# Side-chain changes in a minibinder against a betaproteobacterial monooxygenase

A binder at this site had to satisfy two kinds of chemistry at once: proline, isoleucine and aromatic side chains that offered nonpolar surface, and nearby arginines, glutamines and glutamate that needed polar partners or water. The target was a monooxygenase from unclassified Betaproteobacteria, and the binder was a helical protein of 78 residues. All structures and outcomes described here were computed, and none was measured.

Target sequence: MVVVQVLWPQPPQTPDQARAIAERSAPRFRGKPGLLSKHYLRERETGMGGGMYVWESRVAAEAHYNAEWRARMTAENGHEPQVRYFDVPLVVDNTRETVS

Starting binder: MRELTEKDREIFRKLQELAEAVERGEISEMEAMIAFAYILSQNPEFEEVARYVLKRLKDPKQALLRRLLELALYGGGD

Modelled complex:
Amino acid sequence: MVVVQVLWPQPPQTPDQARAIAERSAPRFRGKPGLLSKHYLRERETGMGGGMYVWESRVAAEAHYNAEWRARMTAENGHEPQVRYFDVPLVVDNTRETVS
Amino acid sequence: MRELTEKDREIFRKLQELAEAVERGEISEMEAMIAFAYILSQNPEFEEVARYVLKRLKDPKQALLRRLLELALYGGGD
């Protein structure tokens, strides 16, 4: 299991605008192989935004965040994405009441 | 495709105005794309019209409008 944080600078937008953009991209991630969850992120104080992703494996994550993806995201957003990988030694899930 | 309504024409005029604001340097392409996406979200009946029109936007003078609409409909990967 790996967590990936992807962030880049975004222009000012309302919460409704941010949700609208997120909702447009959400079908792309529904049922995506190897993706366990995605949280759409906005850091209000900095204007950074993007996603926090939980992947089954690093291989699945690296296949997604490939060079073609980085080039496309850079071109679309005008900024290179900031991508950070975190290994996940343990998960506590209070919704499912599990520790794994 | 359904027939274009006056509301559809008003939406297209607004989208064109945003594209022109980008050309004048008043707002960024990303700011315009966010506004496009929001307008589409508030007008779900227009989205199919927008997809149809996108396929037919061939005029070089409308290249920026075409790009912004394409990004709002299909872009924003992550």
């Amino acid at each position: 299991m790996v967590v990936v944080q992807v962030l880049w600078p975004q222009p000012p937008q309302t919460p409704d605008q941010a949700r609208a953009i997120a909702e447009r991209s959400a079908p792309r991630f529904r049922g995506k192989p190897g993706l366990l969850s995605k949280h759409y992120l906005r850091e209000r104080e900095t204007g950074m935004g993007g996603g926090m992703y939980v992947w089954e494996s690093r291989v699945a994550a690296e296949a997604h965040y490939n060079a073609e993806w980085r080039a496309r995201m850079t071109a679309e957003n005008g900024h290179e994405p900031q991508v950070r990988y975190f290994d996940v030694p343990l998960v506590v899930d209070n919704t499912r009441e599990t520790v794994s | 495709m359904r027939e274009l309504t006056e509301k559809d024409r008003e939406i297209f005029r607004k989208l064109q105005e945003l594209a022109e604001a980008v050309e004048r340097g008043e707002i960024s392409e990303m700011e315009a794309m966010i506004a496009f996406a929001y307008i589409l979200s508030q007008n779900p009946e227009f989205e199919e019209v927008a997809r149809y029109v996108l396929k037919r936007l061939k005029d070089p003078k409308q290249a920026l409008l075409r790009r912004l609409l394409e990004l709002a409909l299909y872009g924003g990967g992550d």

In the starting model, binder helix 2 lay across target P11, Q17 and I21, while helix 4 and the C-terminal tail ran past target R24 and R28. Each step altered the parent sequence, meaning the best design up to that point.

## Step 1: F36Y and Y74F

Binder F36 had no persistent contact with the target, and Y74 hydrogen-bonded to target R28 through its backbone. Against the parent sequence, the pair was predicted to tie on binding and was not kept. Y36 stayed out of contact and F74 retained the bond, suggesting that the hydroxyl at 74 was dispensable.

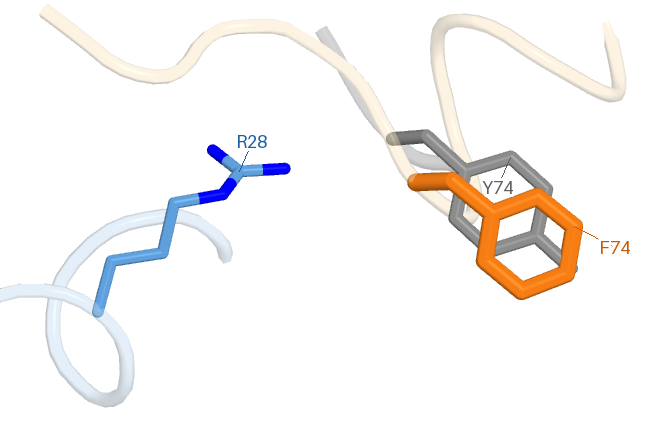
Binder Y74F beside target R28, with the old side chain gray, the new one orange and target residues blue. Dashes in these pictures mark polar contacts in a single prediction; a bond that most other predictions lack is treated as absent in the text.

## Step 2: L71D

Binder L71 rested against target E76. Its replacement was best regarded as neutral for predicted binding and was set aside. D71 gained a backbone hydrogen bond to target R24 but brought a negative charge near E76, effects that may have cancelled.

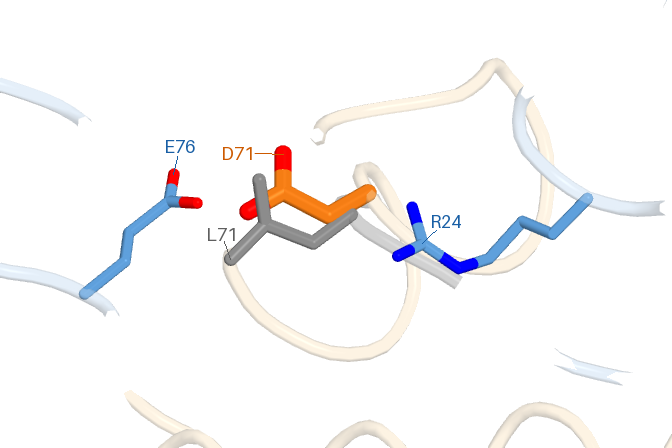
L71D with target R24 and E76, the old binder superimposed on the new pose.

## Step 3: R51S

Binder R51 lay near the similarly charged target R24. The change left the computed stability of the complex about the same, so the parent sequence stood. S51 made no lasting contact, and the repulsion it removed had probably been weak.

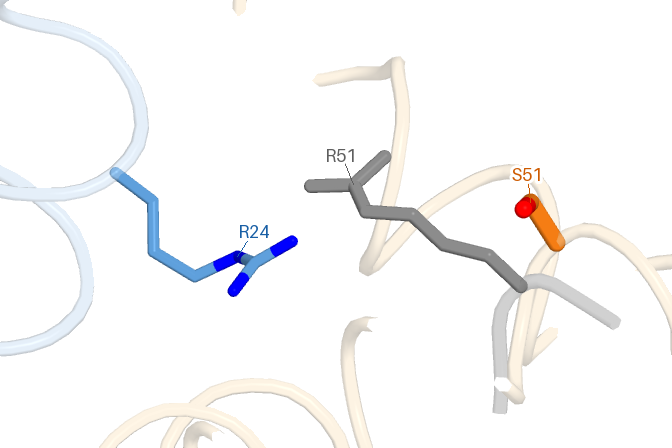
R51S shown with target R24.

## Step 4: E47F and Y74K

Binder E47 formed a salt bridge with target R24, and the Y74 backbone bonded to target R28. This variant's predicted affinity fell below that of the parent sequence, and it was discarded. It could not be placed reliably on the target. Removing an acid and adding a base near two arginines may have been unfavorable, but neither change was isolated.

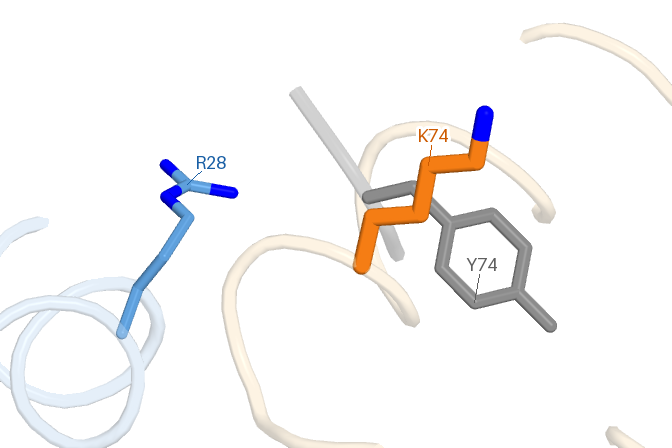
Y74K shown with target R28.

## Step 5: E47Q and D78A

These changes removed binder E47, the partner of target R24, and D78, which touched target F29 and hydrogen-bonded to H64 and W69. The pair tended to leave modelled binding alone and was not adopted. Q47 lost contact, while A78 met target W8 and bonded through its backbone to Y53, H64 and W69. Neither acid appeared essential, perhaps because the tail's backbone compensated.

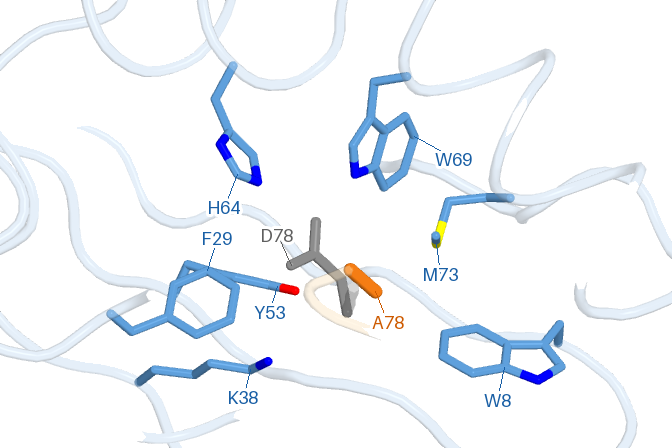
D78A among target W8, F29, K38, Y53, H64, W69 and M73.

## Step 6: L40F

Binder L40 leaned on target R24. Compared with the parent sequence, L40F was predicted to bind about equally, and leucine stayed. The ring met the same arginine, so its extra bulk apparently added little.

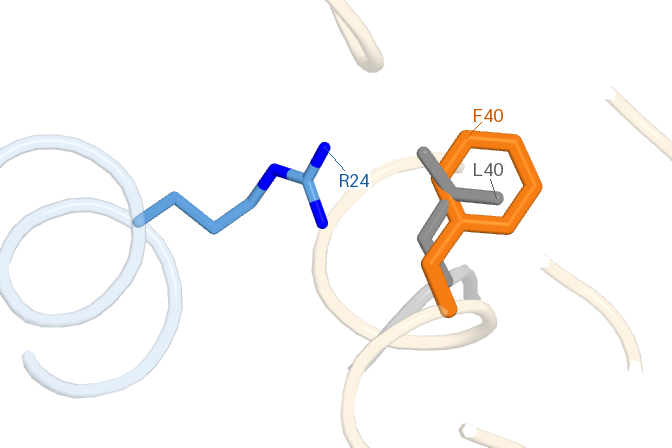
L40F beside target R24.

## Step 7: A37V

Binder A37 only grazed target I21 and R24. The change counted as an upgrade to predicted binding and entered the parent sequence. V37 fitted against target A20, I21 and R24, its additional methyl groups probably filling space that alanine had left empty. The gain came even though binder E47 lost its salt bridge.

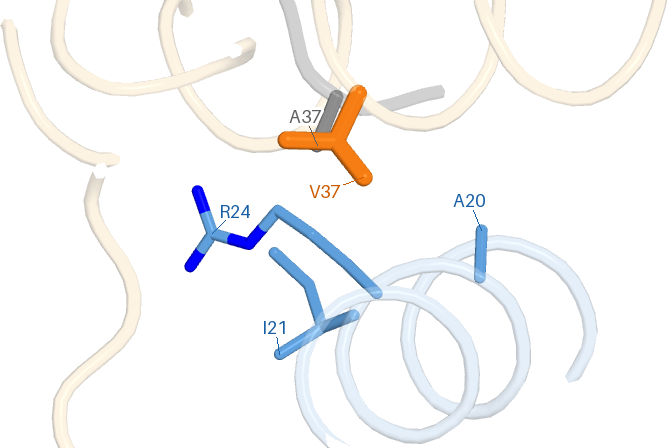
A37V with target A20, I21 and R24.

## Step 8: I34Q, Y38I, S41M and L71E

Binder I34 contacted target P11, Q13, Q17 and I21, and Y38 covered target D16, Q17 and A20. Binder S41 skimmed A20, and the L71 backbone now bonded to target R24. Together the changes severely destabilized the modelled complex and were rejected. No dependable pose emerged. Making the well-embedded position 34 polar was a plausible cause, though any of the four could have contributed.

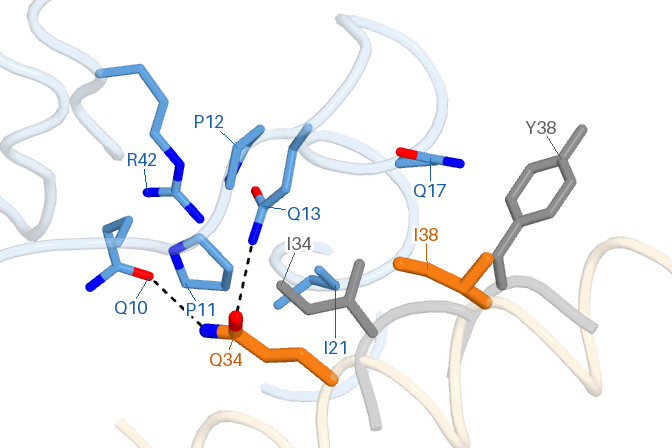
I34Q and Y38I near target Q10, P11, P12, Q13, Q17, I21 and R42.

## Step 9: Y38E

Binder Y38 still lay over target D16, Q17 and A20. With glutamate there, predicted affinity rose, and the variant became the parent sequence. E38 hydrogen-bonded to Q17, while binder L40 and E47 regained their contacts with target R24. This polar patch seemed better served by a hydrogen-bond acceptor than by a broad ring.

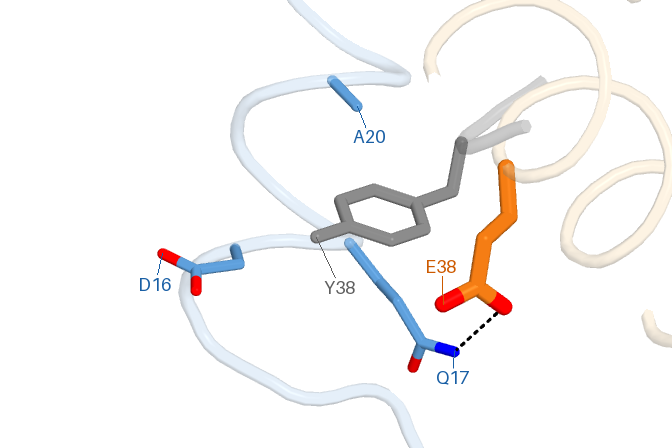
Y38E with target D16, Q17 and A20.

## Step 10: Y74G and G77D

Both binder residues bonded through the backbone, Y74 to target R28 and G77 to target W69 and E76. The pair greatly worsened predicted binding and was dropped. G74 kept its bond, but D77 moved to target S25 and Y40, and binder D78 lost its bonds to S25 and W69. Relocating a glycine may have altered the shapes available to the tail.

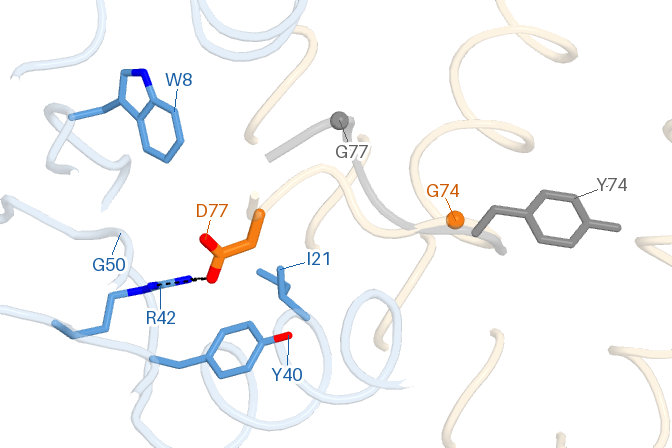
G77D and Y74G with target W8, I21, Y40, R42 and G50, the old binder superimposed on the new pose.

## Step 11: E31P and Y74L

Binder E31 rested on target P11, and the Y74 backbone bonded to target R28. Against the parent sequence, the pair was predicted to lose heavily and was abandoned. Its placement was too uncertain to interpret. Proline could have distorted helix 2, although the loss of the ring at 74 might also have mattered.

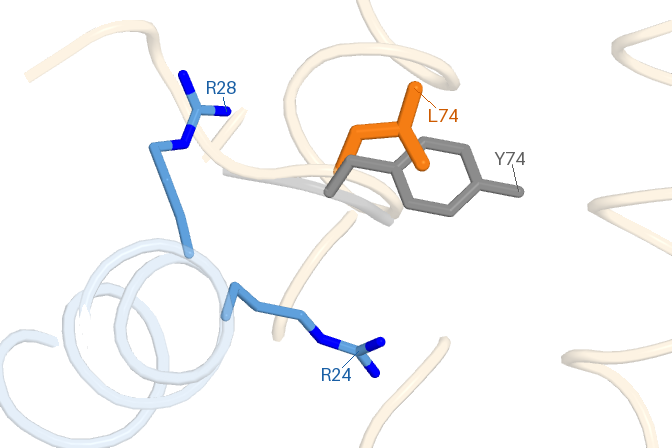
Y74L near target R24 and R28.

## Step 12: E31D

This change shortened binder E31, the side chain lying against target P11. It amounted to a downgrade in predicted binding, so glutamate remained. D31 scarcely reached P11, and binder D78 lost its bond to target S25. Since the charge was conserved, side-chain length probably made the difference.

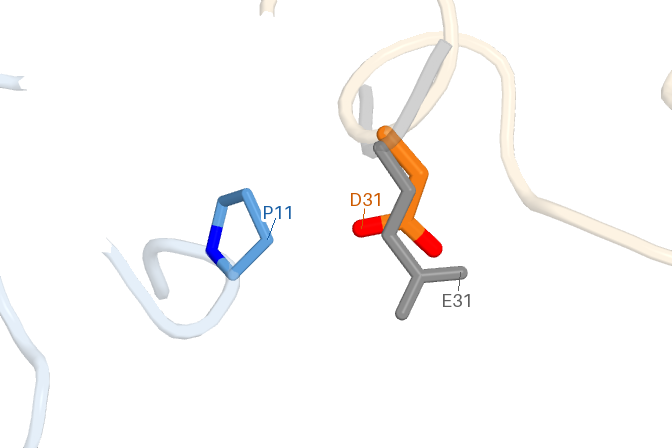
E31D beside target P11.

## Step 13: M30Q and G75E

Binder M30 touched target P11, and the G75 backbone bonded to target R28. The changes strongly destabilized the computed complex and were not retained. With no trustworthy pose, the contacts could not show whether polarity at 30 or a side chain at 75 was responsible.

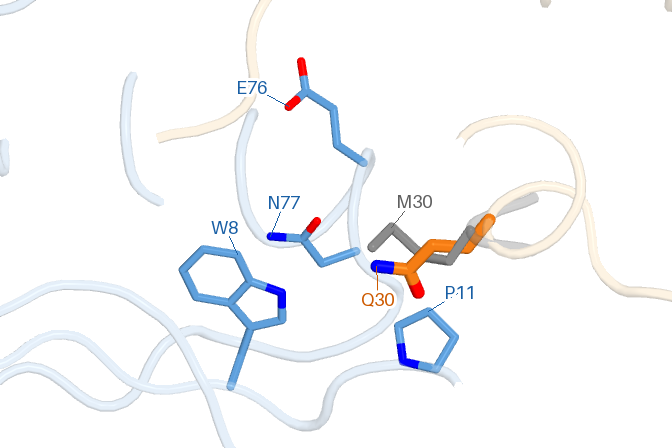
M30Q with target W8, P11, E76 and N77.

## Step 14: M33R, E47Q, R67K and A72E

Binder M33 touched target I21, and R67 bonded to the backbone of target A75. Binder E47 and A72 engaged target R24 by salt bridge and backbone hydrogen bond, respectively. Predicted affinity decreased, and the parent sequence was kept. R33 formed a salt bridge with target E76 and E72 with target R24, while Q47 and K67 lost contact. Binder I34 also left I21, and V37 and L40 left R24, suggesting that the new ion pairs did not repay the lost packing.

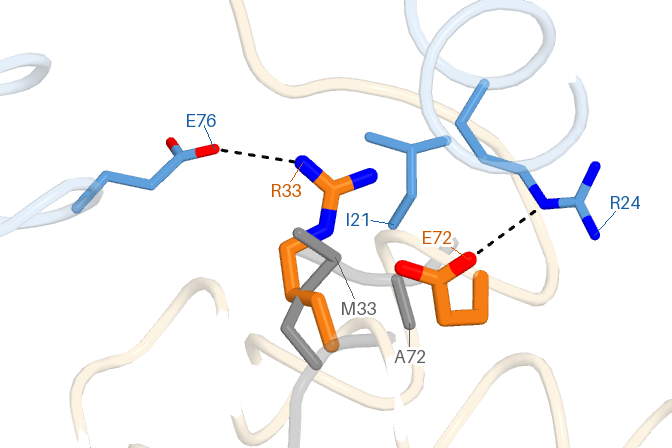
M33R and A72E with target I21, R24 and E76.

## Step 15: M30Q and R67K

Binder M30 lay against target P11, and R67 bonded to the target A75 backbone. This pairing improved predicted binding, and both changes were carried forward. Q30 kept P11, reached target N77 and hydrogen-bonded to its backbone, whereas K67 only brushed A75. The new bond was a plausible, though not isolated, source of the gain. The result also pointed to G75E as the likelier liability in step 13.

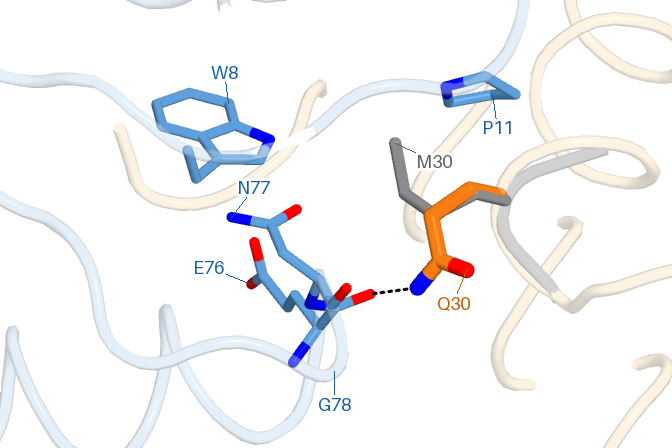
M30Q among target W8, P11, E76, N77 and G78.

## Step 16: L4P and E29I

Neither binder L4 nor E29 contacted the target consistently. The pair was predicted to outperform the parent sequence and replaced it. P4 remained out of contact, but I29 settled against target E76. Binder K67 gained a salt bridge to E76, and Q30 a hydrogen bond to target W8. Exchanging an acid for a nonpolar group probably suited the target glutamate, although L4P was not separately assessed.

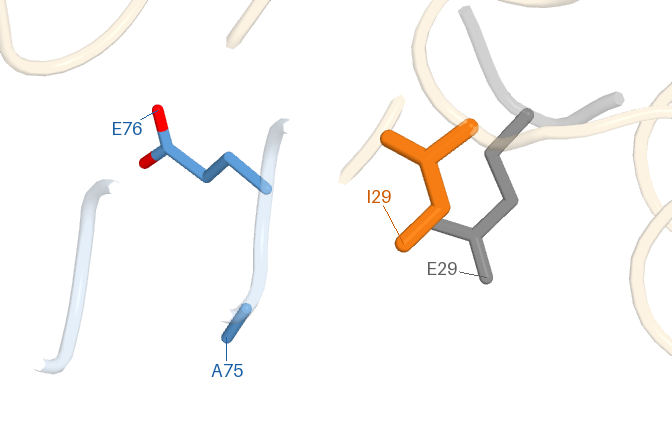
E29I beside target A75 and E76.

## Step 17: I29H and Q30L

Binder I29 lay on target E76, while Q30 hydrogen-bonded to target W8 and the backbones of P9 and N77. The pair represented a setback for predicted binding and was discarded. H29 hardly met E76, and L30 kept its packing against target P11 and N77 without the hydrogen bonds. The tail also lost its salt bridge to target R28. These losses were consistent with position 30 needing polarity as well as bulk.

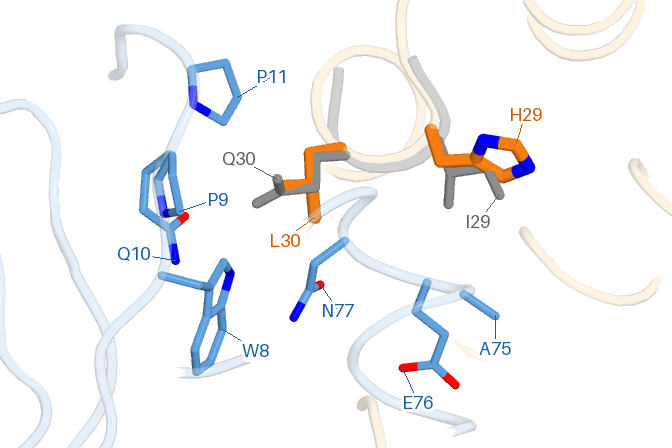
Q30L and I29H with target W8, P9, Q10, P11, A75, E76 and N77.

## Step 18: F12L, L15F, F36M and E45D

None of these binder residues had a sustained contact with the target. Together the changes stabilized the modelled complex and were kept. The replacements also stayed off the interface, and the only added contact was binder K67 packing against target E76. The contacts did little to explain the gain, which may have reflected adjustments within the binder's fold.

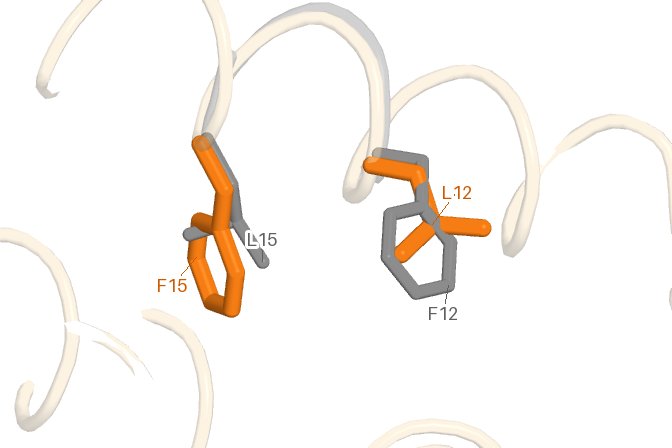
F12L and L15F, with no target residue near enough to be drawn.

## The final design and the preferences of the site

The best design came from step 18 and carried L4P, F12L, L15F, E29I, M30Q, F36M, A37V, Y38E, E45D and R67K. It was predicted to bind far better than the starting sequence, with a confidently modelled interface.

Final binder: MREPTEKDREILRKFQELAEAVERGEISIQEAMIAMVEILSQNPDFEEVARYVLKRLKDPKQALLRKLLELALYGGGD

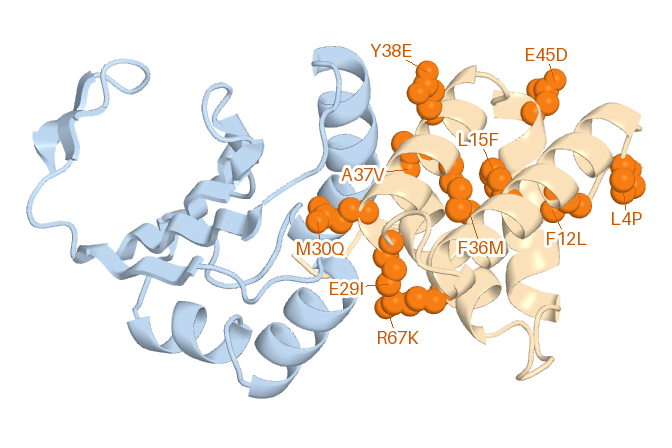
The final complex, with the target pale blue, the binder pale orange and side chains that differ from the start as orange spheres.

The predictions favored a nonpolar center on binder helix 2, with I34 and V37 around target I21 and either leucine or phenylalanine at 40 against target R24. Around it they favored side chains that matched their neighbors in reach and polarity: binder Q30 bonding to target W8, P9 and N77, a full-length E31 against target P11, and E38 bonding to target Q17. Target E76 was well served by binder I29 and K67, although the evidence for 29, 30 and 67 came from combined changes.

The binder's tail held target R28 largely through its backbone, and the models favored keeping an aromatic residue at 74 and glycines at 75 and 77, again on evidence from combinations. The salt bridge from binder E47 appeared less important. The predictions argued against shortening the side chain at 31 and, more tentatively, against proline there, a polar residue at 34, or new charges that displaced the central packing.